Fitting a helical minibinder to NifT

The site on NifT from Azotobacter vinelandii poses a problem of mixed chemistry. Its strands and loops place hydrophobic side chains beside charged ones and exposed backbone groups, so a binder has to cover nonpolar surface without leaving polar atoms buried and unpaired.

Target sequence: MPSVMIRRNDEGQLTFYIAKKDQEEIVVSLEHDSPELWGGEVTLGDGSTYFIEPIPQPKLPITVRAKRAGEA

Starting minibinder, 91 residues: SRETEELLEEIEETIREVRRLIRSGEFNPENLLILEDLLELFEDMRSILRFVVREMRRNPEFGREMFRVLRADFYQYRREFERTVERLRRQ

Backbone model:
């Protein structure tokens, strides 16, 4: 199961750093994005999708395990 | 910096330790899957550290916070790895 770092970049955009790709991608959608529940299905700017276990909204940056979903 | 080089060495030592366990012949196939997942975890953390080091050069304030978080997470996962091996050896 891949690990990723999630942060906000200089422009305030939410991003994923994907260790296996050595790429930082902008998050274009996040299934749950509230103070009480954050995470779930994540869609990135390159069209790839991941799943992160939903948790109460964390302070960024964080390192989490992310399951690759519907990807080539 | 000295702190990032020290963390890199600790992560690499942990990777070598996990590889030695996988190759030891000590564990059944089900337990090897657990160890292989741990290996992936630490290999990914090494890659994230390299990204963090690049970010520290570009944006020192953001990079330093990312480094602090990664270092804390590594030591937590290192402790979990050690407990996991102890548990597998008792089986």
């Amino acid at each position: 199961m891949p690990s990723v770092m999630i942060r906000r970049n200089d422009e305030g955009q939410l991003t994923f750093y994907i260790a296996k790709k050595d790429q930082e991608e902008i998050v274009v959608s996040l299934e749950h994005d509230s103070p009480e529940l954050w995470g779930g299905e994540v869609t990135l700017g390159d069209g790839s999708t991941y799943f992160i276990e939903p948790i109460p909204q964390p302070k960024l940056p964080i390192t989490v395990r992310a399951k690759r979903a519907g990807e080539a | 910096s000295r702190e990032t080089e020290e963390l890199l060495e600790e992560i690499e030592e942990t990777i070598r330790e996990v590889r030695r366990l996988i190759r030891s012949g000590e564990f059944n196939p089900e337990n090897l899957l657990i160890l292989e997942d741990l290996l992936e975890l630490f290999e990914d953390m090494r890659s994230i550290l390299r990204f963090v080091v690049r970010e520290m050069r570009r944006n020192p304030e953001f990079g330093r916070e990312m480094f602090r978080v990664l270092r804390a997470d590594f030591y937590q996962y290192r402790r979990e790895f050690e407990r996991t091996v102890e548990r597998l050896r008792r089986q």

All structures and binding effects described here were computed, and none was measured. Each round made one or more replacements in the reference, the best design up to that point, and was judged against it. Replacements always refer to the binder, which faced NifT with its second and third helices.

1. The first round combined D44E, I48E and V69D. Binder Asp44 had hydrogen-bonded to the backbone of target Ser3 and paired with Lys20, Ile48 had rested against target Ser3, Val4, Met5 and Tyr17, and Val69 had touched target Pro61. With these replacements, the binder was predicted to bind far less tightly. No reliable bound arrangement emerged. Burying a charge at position 48 was a plausible cause, although the three effects could not be separated.

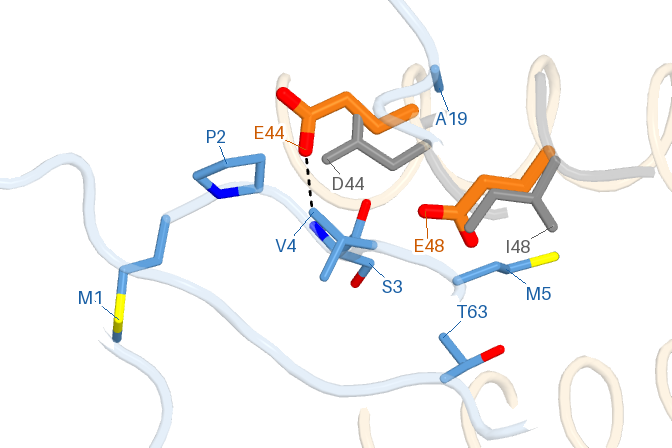
I48E and D44E near target Ser3, Val4, Met5 and Ala19, with old side chains in gray, new ones in orange and target residues in blue. Here and below, any dashes link polar atoms that lie close in one sampled model; the discussion ignores those that don't recur across predictions.

2. I48W alone put tryptophan in place of the isoleucine that lay against target Ser3, Val4, Met5 and Tyr17. The mutation severely compromised predicted affinity. Again the binder could not be placed with confidence, which suggested that a hydrophobic side chain also needed the proper size and shape here.

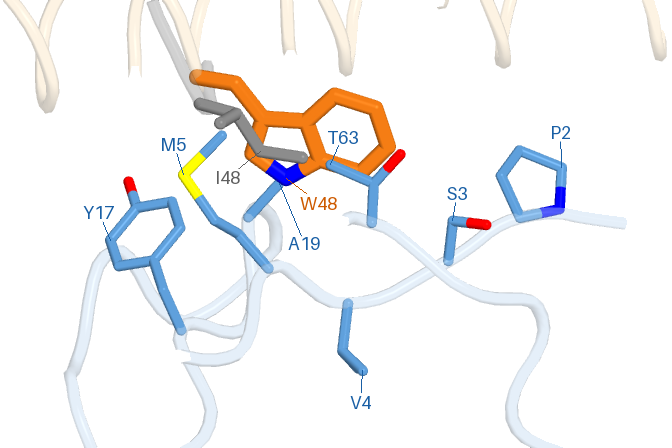
I48W among target Ser3, Val4, Met5 and Tyr17.

3. L41E introduced an acid where the binder's leucine had leaned on target Arg65. The computed outcome for engagement was a loss. Glu41 formed a salt bridge with that arginine, but binder Asp37 lost its own bridge to it. The new pair may simply have displaced an existing one, at the cost of a hydrophobic side chain.

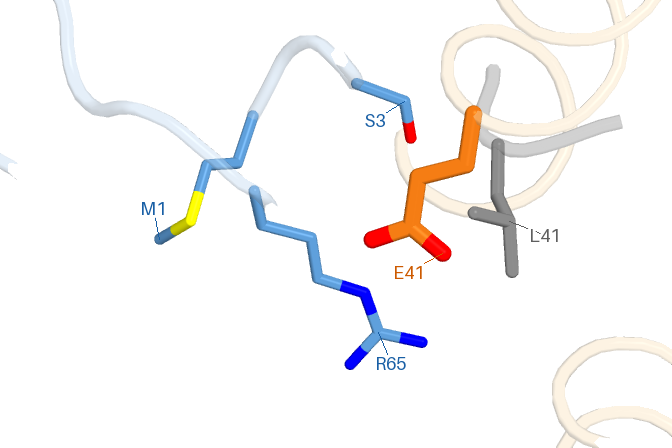
L41E beside target Met1, Ser3 and Arg65.

4. E40Y, F62W and M66W came together. Binder Glu40 had engaged target Met1 and Lys20, Phe62 had grazed the target stretch from Arg7 to Asp10, and Met66 had contacted target Met5, Arg7 and Pro61. With all three, the modelled binder appeared to bind far less tightly. There was no dependable complex to inspect. Crowding by the larger rings was possible, but no single replacement could be blamed.

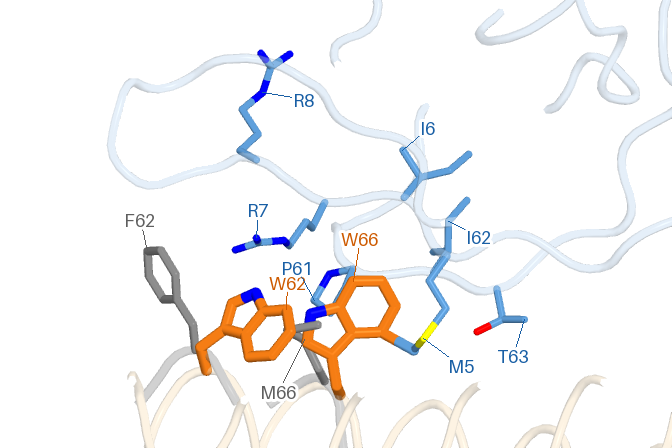
M66W and F62W near target Met5, Arg7, Arg8 and Pro61.

5. F51A removed a binder ring that lay against target Tyr17 and Glu24. The mutation sharply reduced predicted affinity. Ala51 still reached the tyrosine but not the glutamate, and binder Ile48 lost contact with target Val4. The larger side chain probably both covered target surface and helped to seat the second helix.

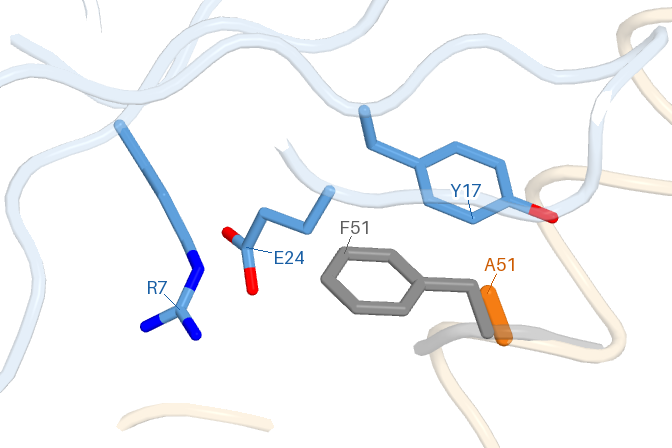
F51A beside target Arg7, Tyr17 and Glu24.

6. F62E, V69A and D73A altered the third helix of the starting design. Binder Phe62 had only brushed the region around target Arg7, Val69 had touched target Pro61, and Asp73 had hydrogen-bonded to target Thr63. The predicted outcome was an improvement, and this design became the reference. Glu62 formed a salt bridge with target Arg7, despite lying near target Asp10. Ala69 kept the proline contact, while Ala73 and binder Leu70 settled against the threonine. Charge pairing and closer packing could each have contributed.

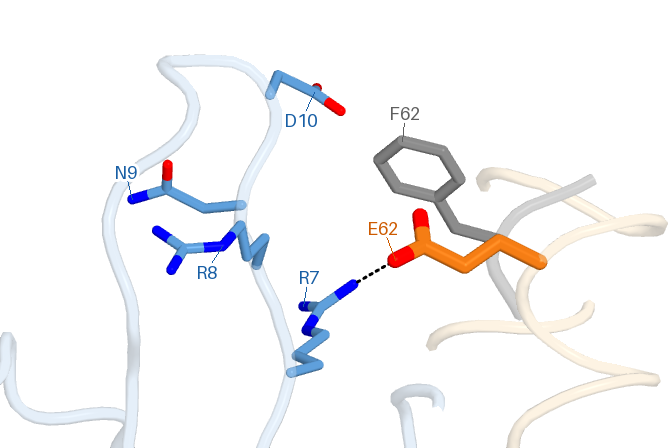
F62E near target Arg7, Arg8, Asn9 and Asp10.

7. D44V, I48V and R58Y were tried on the new reference. Binder Asp44 had bonded to target Ser3 and Lys20, Ile48 had covered target Ser3 through Met5 and Tyr17, and Arg58 had paired with target Asp10. With these replacements, the binder was expected to bind far less tightly. Val44 made neither polar bond, Val48 retained only target Met5 and Tyr17, and Tyr58 found no lasting partner. The penalty may have reflected several losses together.

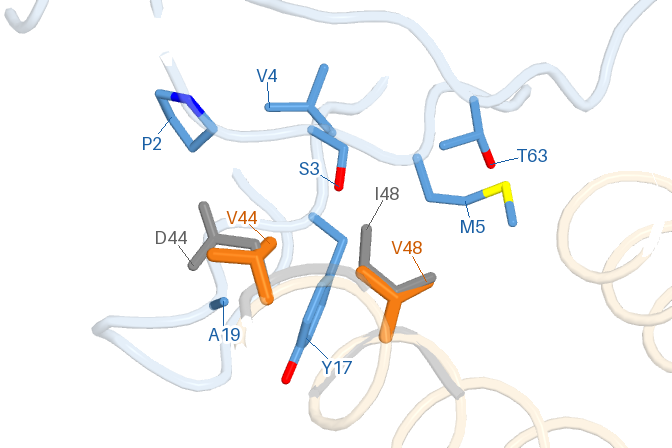
D44V and I48V among target Ser3, Met5, Tyr17 and Ala19.

8. The next round combined D44S, F51L and E62M. Binder Asp44 had bonded to target Ser3 and Lys20, Phe51 had covered target Tyr17 and Glu24, and Glu62 had paired with target Arg7. The mutations left predicted affinity about the same and were not kept. Ser44 hydrogen-bonded to both the backbone and side chain of target Ser3, Leu51 reached target Met5, Tyr17 and Glu24, and Met62 made little contact. Leucine seemed able to stand in for the ring, although gains and losses might have cancelled.

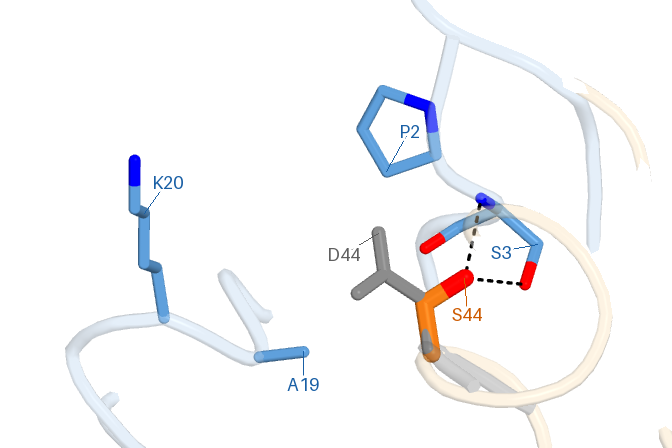
D44S beside target Pro2, Ser3, Ala19 and Lys20.

9. I48F placed a phenyl ring where the binder's isoleucine had met target Ser3, Val4, Met5 and Tyr17. The computed outcome for engagement was a large loss. Phe48 reached target Thr63 but gave up Met5, and binder Glu40 lost its bridge to target Lys20. Taken with the tryptophan result, this suggested that a bulky ring could not fit without disturbing the helix's position.

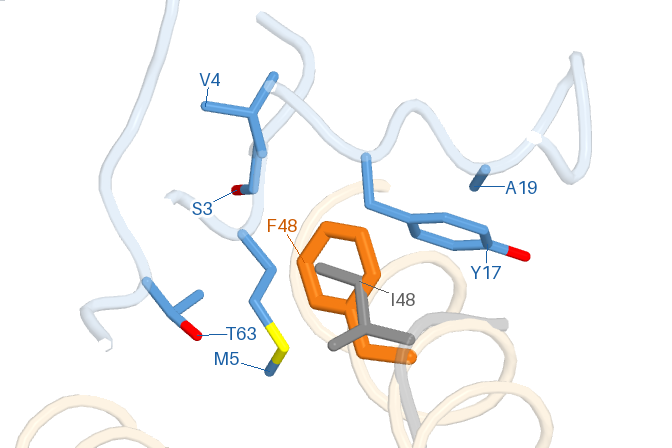
I48F among target Ser3, Val4, Met5, Tyr17 and Thr63.

10. E40I replaced a glutamate that had hydrogen-bonded to the backbone of target Met1 and formed salt bridges with target Lys20 and Arg68. With E40I, the modelled binder appeared to bind about as tightly, and the reference stood. Ile40 scarcely reached the target, while binder Asp37 gained a hydrogen bond and a salt bridge to target Arg65. Either these compensated, or the original bridges were worth little in competition with water.

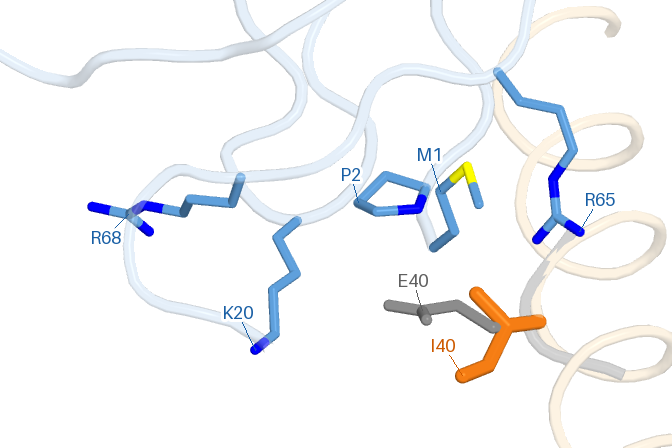
E40I near target Met1, Pro2, Lys20, Arg65 and Arg68.

11. E55Q removed the charge from a binder side chain that had lain along target Arg7 and paired with it. The mutation spared predicted affinity but was not adopted. Gln55 kept only a glancing contact with the arginine. The bridge seemed dispensable, perhaps because binder Glu62 offered the same arginine another partner.

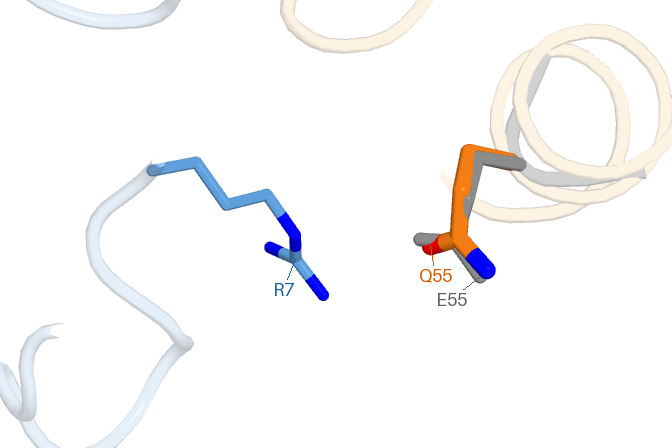
E55Q beside target Arg7.

12. A69L enlarged the binder alanine that touched target Pro61. The predicted outcome for engagement was a loss. Leu69 met the same proline and gained no new partner, while binder Glu40 lost its packing against target Pro2 and Lys20. The longer side chain may have nudged the binder away from contacts elsewhere.

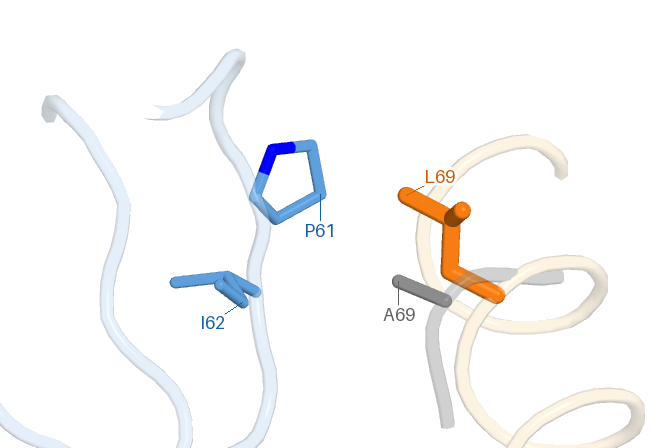
A69L beside target Pro61 and Ile62.

13. A69D gave the same alanine, still resting on target Pro61, a carboxylate. With A69D, the binder was predicted to bind slightly more tightly, and this design became the reference. Asp69 contacted target Pro61 and Ile62 and hydrogen-bonded to both the backbone and side chain of target Thr63. A short side chain that reached beyond the proline probably accounted for the small gain. Aspartate had also occupied this position in the first round, showing how a combination can conceal an acceptable residue.

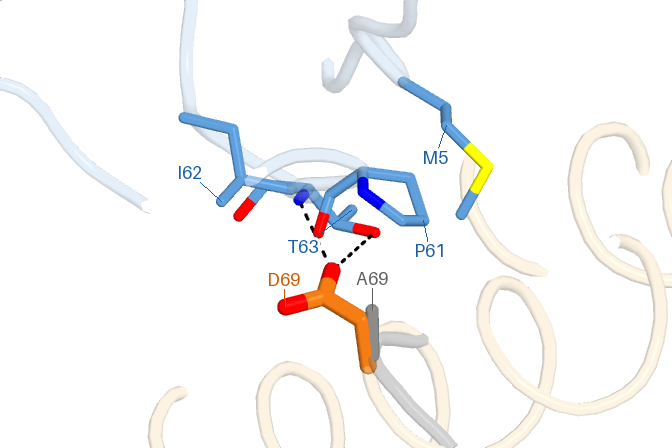
A69D near target Met5, Pro61, Ile62 and Thr63.

14. D44S was now tested alone, replacing the aspartate that bonded to the backbone of target Ser3, touched Ala19 and paired with Lys20. The mutation left computed affinity essentially unchanged and was not carried forward. Ser44 lost the salt bridge but kept the backbone bond and added one to the side chain of target Ser3. A small hydrogen-bonding group apparently sufficed here, with or without charge.

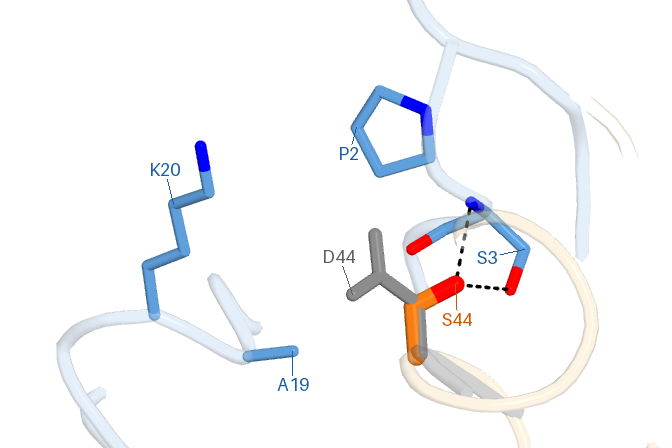
D44S near target Pro2, Ser3, Ala19 and Lys20.

15. Y77D replaced a binder tyrosine that had lain against target Arg65. The predicted outcome was a slight improvement, and the design became the reference. Asp77 formed a salt bridge with the arginine, and binder Asp37 and Leu41 gained backbone hydrogen bonds with target Met1. Unlike L41E, this replacement supplied an acid while preserving the leucine, which may explain why the two fared differently.

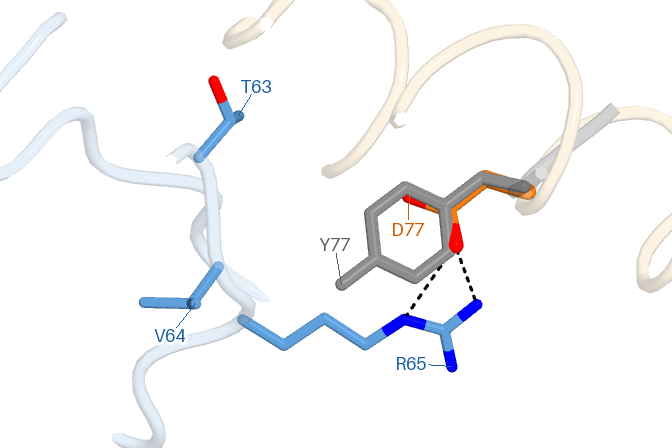
Y77D beside target Thr63, Val64 and Arg65.

16. D69V restored the starting valine in place of the aspartate that touched target Pro61 and Ile62 and bonded to Thr63. With D69V, the modelled binder appeared to bind about as tightly, so Asp69 stayed. Val69 lost the hydrogen bonds but kept both packing contacts. Reaching target Ile62, which neither alanine nor leucine had done, may therefore have mattered more than the bonds.

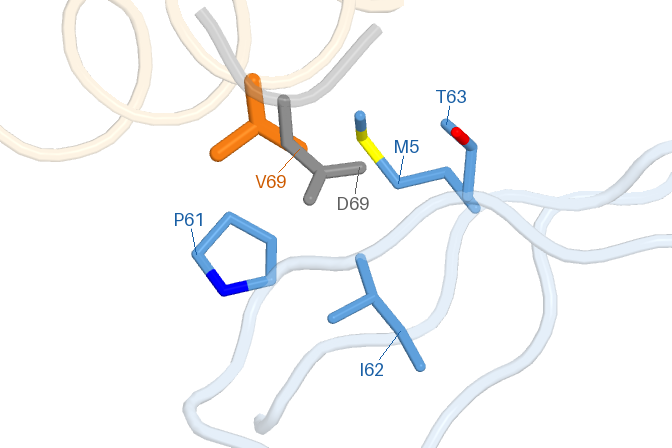
D69V near target Met5, Pro61, Ile62 and Thr63.

The best design was the reference from round 15, which differed from the start by F62E, V69D, D73A and Y77D, all in the third helix. It was predicted to engage NifT far better than the starting design, and its interface was modelled with confidence.

Final sequence: SRETEELLEEIEETIREVRRLIRSGEFNPENLLILEDLLELFEDMRSILRFVVREMRRNPEEGREMFRDLRAAFYQDRREFERTVERLRRQ

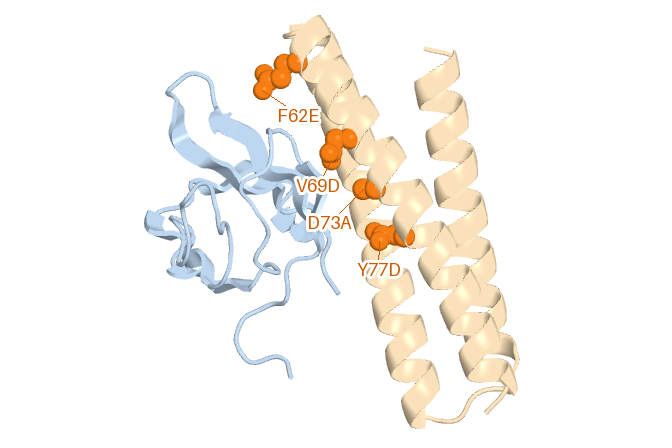
The whole final complex, with the target in pale blue, the binder in pale orange and the side chains that differ from the start as orange spheres.

The predictions favored a closely fitted hydrophobic center on the binder's second helix. This meant isoleucine at position 48 against target Ser3, Val4, Met5 and Tyr17, and a substantial nonpolar side chain at 51 over target Tyr17 and Glu24, either phenylalanine or possibly leucine. Binder Val52 and Met66 also covered target Met5, although neither was tested alone. Position 44 accepted aspartate or serine, both of which bonded to the backbone of target Ser3.

On the third helix, the predictions favored aspartate or valine at 69 beside target Pro61 and Ile62 and, slightly, an acid at 77 facing target Arg65. Glutamate at 62 near target Arg7 and alanine at 73 against target Thr63 were supported only as part of a group. The changes to avoid, by these predictions, were an aromatic ring at 48, alanine at 51, leucine at 69 and glutamate in place of binder Leu41. Salt bridges from positions 40 and 55 could each be given up with little computed effect, so fit at the center appeared to matter more than any one charge pair around it.